Reading a minibinder interface with an ESX-1 secretion-associated protein

The target, an ESX-1 secretion-associated protein from Mycobacteriaceae, poses a problem of oil beside charge. The site spreads nonpolar side chains across helices and a connecting loop, with arginine and glutamate among them. A binder has to cover the greasy surface while accommodating charged groups and backbone atoms that need water or a polar partner.

Target sequence: MTEPIRIDPEVLHEVAGNHDEVVNIIEAARERGADIHAAVETLGPIMHEVKSAVGDVLLDRDTALAEHAGRHRFAGDELRRAAHIYTDVDDQNAQNLRQL

Starting design, a 76-residue minibinder: MKNLTSEEKLDKAILKVAKIMVAELKEYLPDFDPEEKKKHIKKMKDILAKLKEIVSSGNGKVKKAIEKAAKEFEAL

Folding the sequences together gives this model.
């Protein structure tokens, strides 16, 4: 006989933490893009086609990474909110049963 | 936009950038003295290496094309 699937607040916190780790990875990836932009800026003004092309790619990439990080931040926040809700409900039920 | 589509678009755009880098450097390289030439080739190779690092991990085609572009710089 298999046990039913249950919501465990500790699992919700763990998965929220995994989303935070993904955010950290994405922010590091954004820093690598900034490093490339800085390197391109050292090329001097005559290499303007390279500067423009790299700039456009890096802007598009950074925008997508920021959106991706935002979704993970939101998911982590929602999982933490859910974990607090389940913890509060469990505590209230235990208190109610003892007052009988 | 979708993450898979965005990553594929970025990989293709990075490849296009690598081709632009080779073409523009070849256009201006004859105008540089030997020390400026050496300096620009080194900077371009460094930028290509950084671009290769941001290519999707599974996109070996684009990574290979960047390596080929870097080898073209060595021939200049």

All structures here are computed, and each change in binding reflects how a model rates the variant's interface, with nothing measured. Every step makes one mutation in the binder and compares it with the reference, the best design so far. The starting design is the reference until a mutation improves on it.

Step 1. Lys50, in the binder's second helix, lies against the target's Ile36 and Ala39. What does Lys50Met do?

Prediction: The mutation is tolerated, with the modelled interaction about unchanged, and the reference stays as it is. Methionine keeps Ile36 but loses Ala39. Elsewhere, binder Phe32 reaches target Met47, and binder Glu53 forms a salt bridge with target Arg32. A flexible chain seems to serve here with or without a charge.

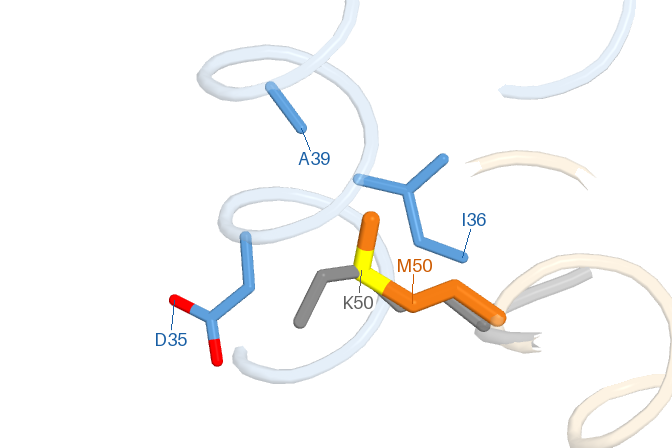
Lys50Met beside target Asp35, Ile36 and Ala39, with the old side chain gray, the new one orange and the target's residues blue. Throughout, dashed lines are the polar contacts of just the one model drawn; the discussion ignores those that don't recur across predictions.

Step 2. Binder Met44, also in the second helix, touches Leu43 in the target's loop. How does Met44Leu fare?

Prediction: The modelled interaction gets weaker. Leucine still touches Leu43, so the contacts do not explain the loss. Its branched shape may fit less easily than methionine's pliable chain.

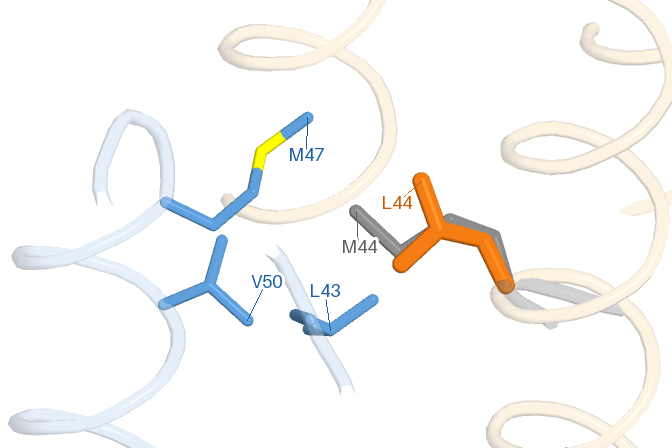
Met44Leu with target Leu43, Met47 and Val50.

Step 3. Further along that helix, Ile54 meets the target's Ile36 and Arg61. What follows from Ile54Leu?

Prediction: This swap is predicted to be damaging, although both contacts remain. The two side chains are isomers, which suggests that the position of the branch matters to the fit.

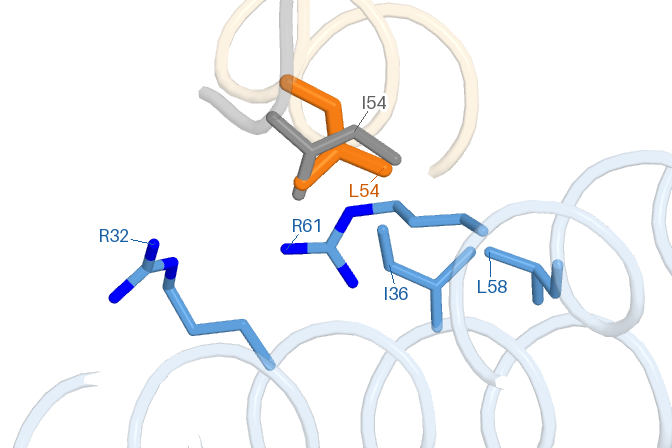
Ile54Leu among target Arg32, Ile36, Leu58 and Arg61.

Step 4. Lys12, in the binder's first helix, has no lasting contact with the target. What is the effect of Lys12Ala?

Prediction: The modelled interaction probably gets weaker, though this result is uncertain. Alanine makes no steady contact either, while binder Glu24 gains a hydrogen bond to the backbone of target His48. These contacts offer no explanation for a loss.

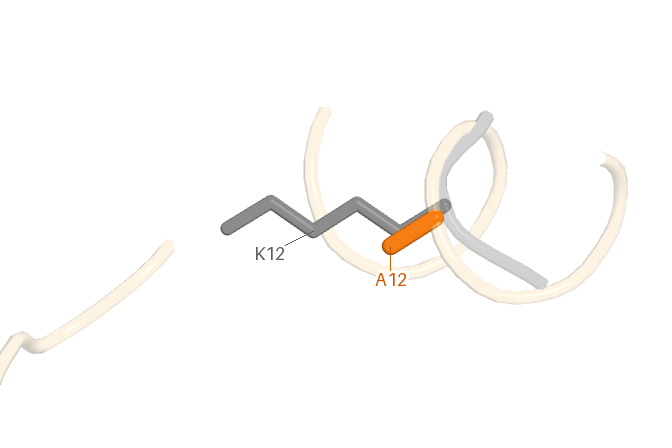
Lys12Ala, with no target residue near enough to be drawn.

Step 5. Ile20, in the first helix, rests against the target's Glu49 and Val50. How does the binder respond to Ile20Asn?

Prediction: The mutation is damaging in the model. Asparagine only grazes Val50, and binder Glu24 loses its hydrogen bond to the backbone of Glu49. A polar amide is probably a poor substitute for the hydrocarbon that covers this spot and may help position its neighbor.

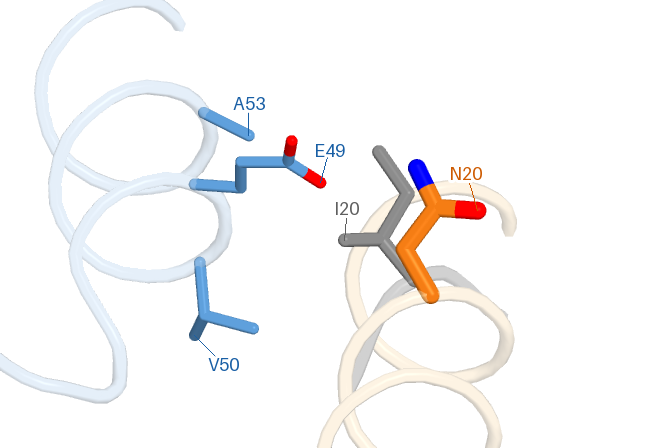
Ile20Asn near target Glu49, Val50 and Ala53.

Step 6. Binder Glu24, a helical turn away, touches the target's Met47, Glu49 and Val50 and hydrogen-bonds to the backbone of the latter two. It also lies near the like charge of Glu49. What does Glu24Tyr bring?

Prediction: It brings a weaker modelled interaction. Tyrosine touches the same residues and bonds to the backbone of target Ile46, but the original hydrogen bonds disappear, as does the contact of binder Ile20 with Glu49. A carboxylate is well suited to accepting bonds from backbone amides, and this apparently outweighs the charge repulsion.

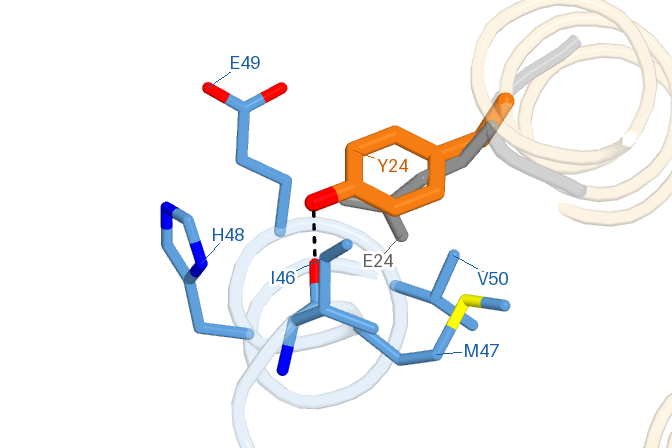
Glu24Tyr alongside target Ile46, Met47, His48, Glu49 and Val50.

Step 7. Val17, in the first helix, sits against Ala53, Val54 and Val57 on a target helix. Where does Val17Leu lead?

Prediction: The modelled interaction weakens. Leucine keeps Ala53 and Val54 but loses Val57. This patch may have room for little more than valine, so that an extra carbon disturbs the fit.

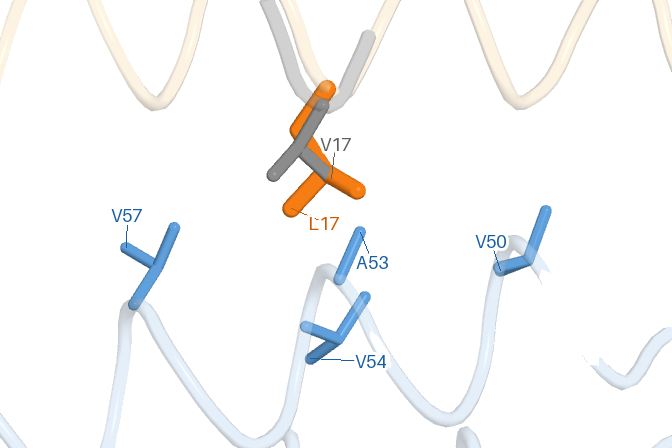
Val17Leu facing target Val50, Ala53, Val54 and Val57.

Step 8. Leu51, in the second helix, contacts the target's Ile36. What happens with Leu51Ala?

Prediction: The change is severely damaging, and the model no longer places the binder on the target with confidence. New contacts therefore cannot be read. Removing most of the side chain plausibly leaves a gap beside Ile36 or loosens the binder's own core.

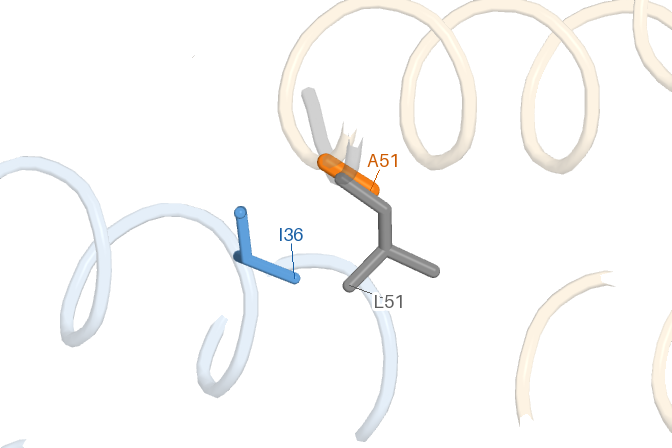
Leu51Ala next to target Ile36.

Step 9. Ala13, in the first helix, only brushes the target's Val57. What is expected of Ala13Ile?

Prediction: The modelled interaction gets far weaker, with no reliable docked arrangement. Alanine's slight contact may mark a place where the helices pass too closely to admit a bulky, branched side chain.

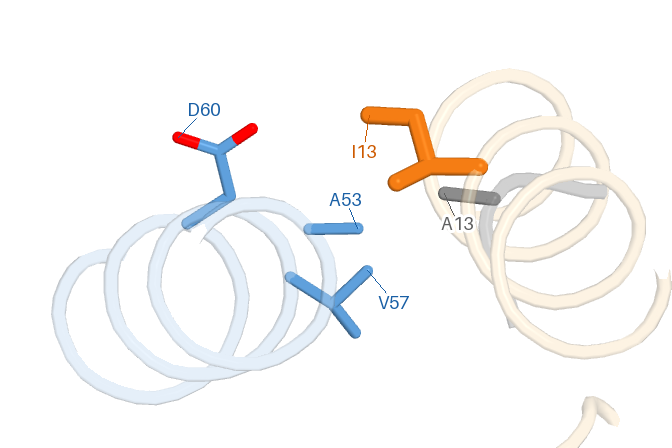
Ala13Ile with target Ala53, Val57 and Asp60.

Step 10. Ile47, in the second helix, nestles against the target's Ala39, Val40 and Leu43. How does Ile47Val compare?

Prediction: It is predicted to be highly damaging, leaving the binder's placement uncertain. Valine is only one carbon smaller, but isoleucine's extra reach is probably needed to fill the space among these nonpolar residues.

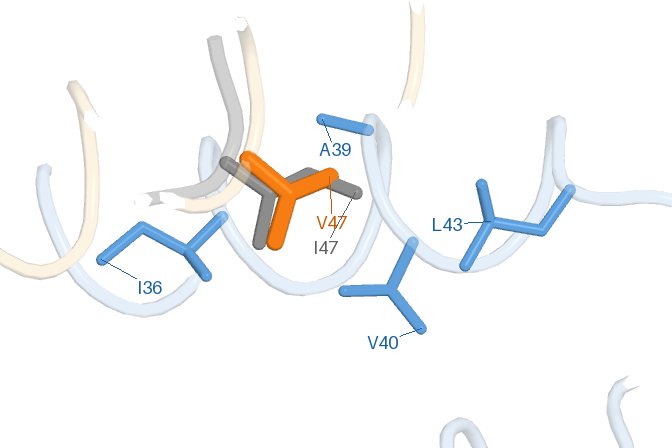
Ile47Val among target Ile36, Ala39, Val40 and Leu43.

Step 11. The reference still has Lys50 against the target's Ile36 and Ala39. What does Lys50Trp do?

Prediction: The modelled interaction becomes much weaker, and no dependable complex emerges. Since methionine is tolerated, losing the charge is unlikely to be the cause. The broad, rigid indole ring more likely fails to fit where a slender chain can.

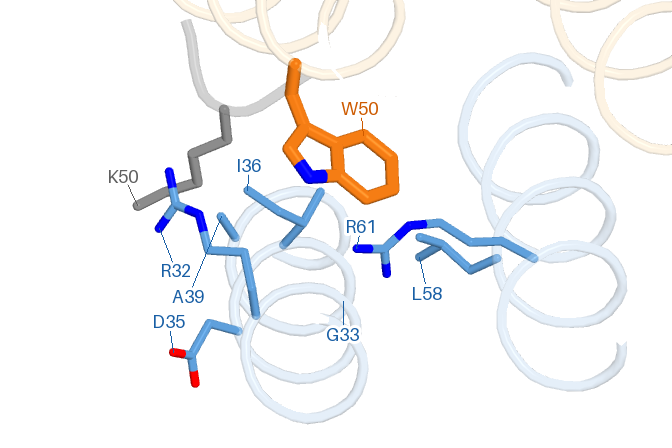
Lys50Trp with surrounding target residues, including Arg32, Asp35, Ile36, Ala39 and Arg61.

Step 12. Binder Leu51 remains in contact with target Ile36. What comes of Leu51Met?

Prediction: The mutation is damaging in the model, though less so than alanine. Methionine preserves the contact with Ile36. Together, the two variants suggest that nonpolar bulk is needed here and that leucine's branched shape supplies it best of those tried.

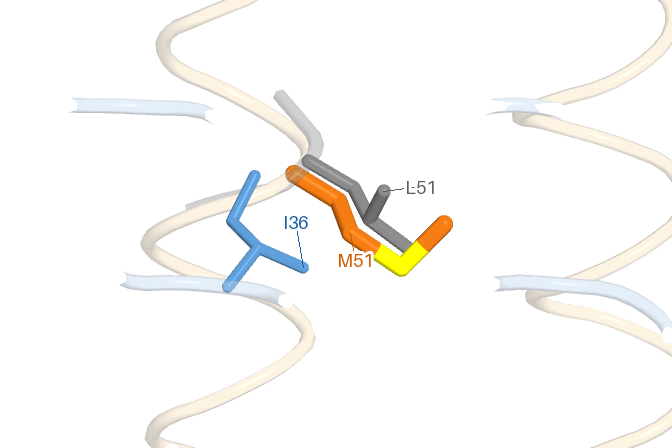
Leu51Met beside target Ile36.

Step 13. Binder Ile20 still lies against the target's Glu49 and Val50. How does Ile20Tyr turn out?

Prediction: The modelled interaction gets weaker. Tyrosine keeps both contacts, adds Ala53 and hydrogen-bonds to Glu49. However, binder Glu24 loses its contacts with Met47 and Glu49, including the bond to the Glu49 backbone. Asparagine costs that same bond, so isoleucine may be valuable partly because it lets Glu24 sit properly.

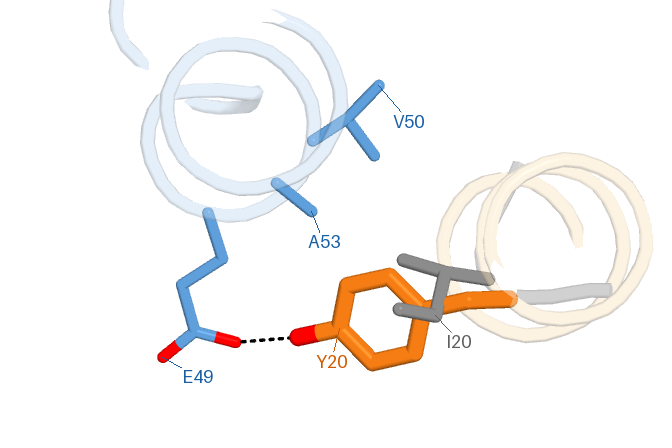
Ile20Tyr with target Glu49, Val50 and Ala53.

Step 14. Met21, in the first helix, touches the target's Val50. What is the result of Met21Thr?

Prediction: Severe damage is predicted, and the model cannot settle on how the partners meet. Threonine is short, partly polar and less favorable in a helix, so it may both leave Val50 uncovered and unsettle the binder.

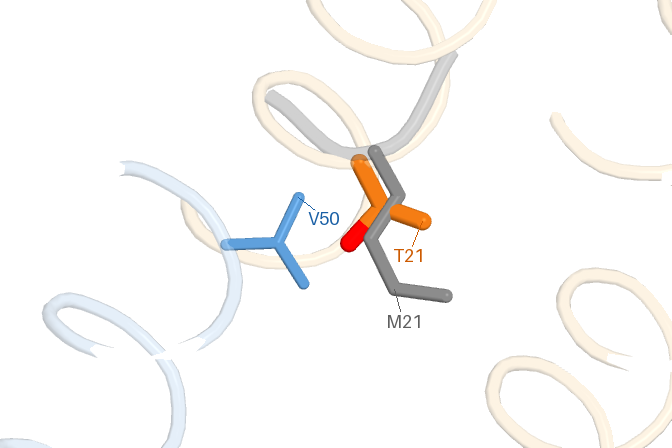
Met21Thr near target Val50.

Step 15. Phe73, in the binder's third helix, makes no steady contact with the target. What does Phe73Ile change?

Prediction: The modelled interaction gets stronger, and this variant becomes the reference. Isoleucine makes no steady target contact either. Yet binder Met44 now reaches target Met47 and Val50, and binder Glu24 bonds to the backbone of His48. That bond also appears with Lys12Ala, so it is unlikely to explain the gain alone. The smaller side chain may let the binder's helices settle differently against the target.

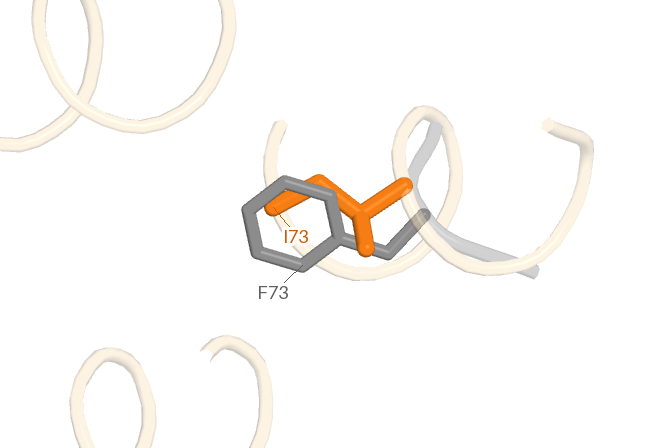
Phe73Ile, with no target residue within drawing distance.

Step 16. In the reference carrying Phe73Ile, Ile14 of the first helix makes only glancing contact with target Val57. What follows from Ile14Gln?

Prediction: The modelled interaction gets far weaker, so the mutation is not kept. Glutamine also just skims Val57, while binder Met44 loses target Met47. These small changes hardly explain so large a loss. Isoleucine may help hold the binder's helices together in a way that a polar side chain cannot.

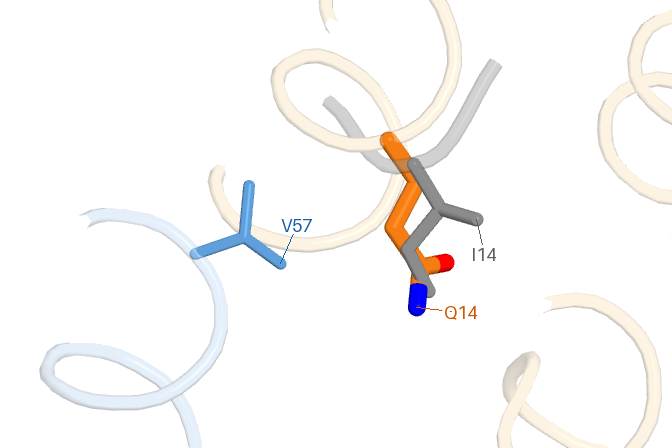
Ile14Gln close to target Val57.

Step 17. Tyr28, late in the first helix, touches Met47 of the target's loop in the current reference. How does Tyr28Ser fare?

Prediction: The mutation is predicted to be advantageous and joins Phe73Ile in the reference. Serine touches target Ile46 instead, and binder His40 gains a hydrogen bond to the backbone of target Gly44. Removing the large ring may allow the loop to sit more comfortably against the binder.

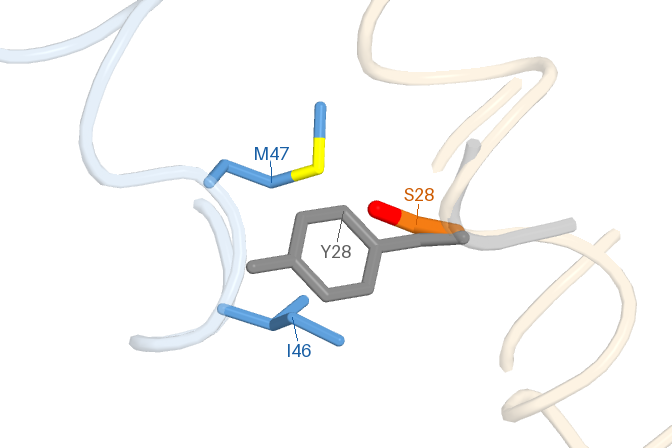
Tyr28Ser beside target Ile46 and Met47.

Step 18. With both mutations in place, binder Val17 still meets the target's Ala53, Val54 and Val57. What does Val17Ile do?

Prediction: The modelled interaction weakens, and valine stays. Isoleucine keeps all these contacts and binder Ala13 now rests against Val57, but binder Met44 loses target Val50. As with leucine, an added carbon seems to be more than the position comfortably holds.

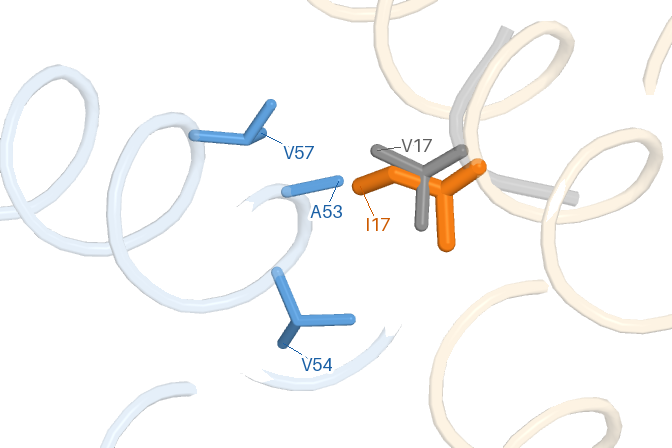
Val17Ile facing target Ala53, Val54 and Val57.

The best design overall carries Tyr28Ser and Phe73Ile. Its interface is predicted with confidence, and its modelled interaction is far stronger than that of the starting design.

Final design: MKNLTSEEKLDKAILKVAKIMVAELKESLPDFDPEEKKKHIKKMKDILAKLKEIVSSGNGKVKKAIEKAAKEIEAL

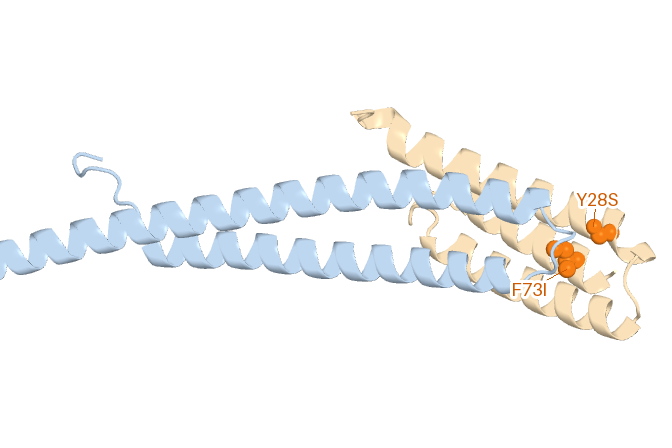
The whole final complex, with the target pale blue, the binder pale orange and the side chains that differ from the start as orange spheres.

For this target, the predictions favor closely fitted nonpolar side chains on the binder's first two helices. On the first, Val17 suits the target's Ala53, Val54 and Val57, while Ile20 and Met21 cover Val50. On the second, Ile47 fits against Ala39, Val40 and Leu43, flexible Met44 reaches Leu43 and Val50, and Leu51 and Ile54 meet Ile36. Binder position 50 accepts a slender chain, either lysine or methionine.

Around the target's loop, the predictions favor polar partners for the backbone and room to approach. Binder Glu24 bonds to the backbone of Glu49 and Val50 despite the nearby like charge, and a small serine does better than tyrosine at position 28. Residues with little or no target contact also count, with isoleucine preferred at binder positions 14 and 73.

The changes to avoid, on these predictions, are added bulk at binder positions 13, 17 and 50, shorter side chains at 21, 47 and 51, and polar replacements at 14 and 20. Even swaps between similar nonpolar residues deserve caution, since the modelled interface appears to depend on side-chain shape as well as on greasiness.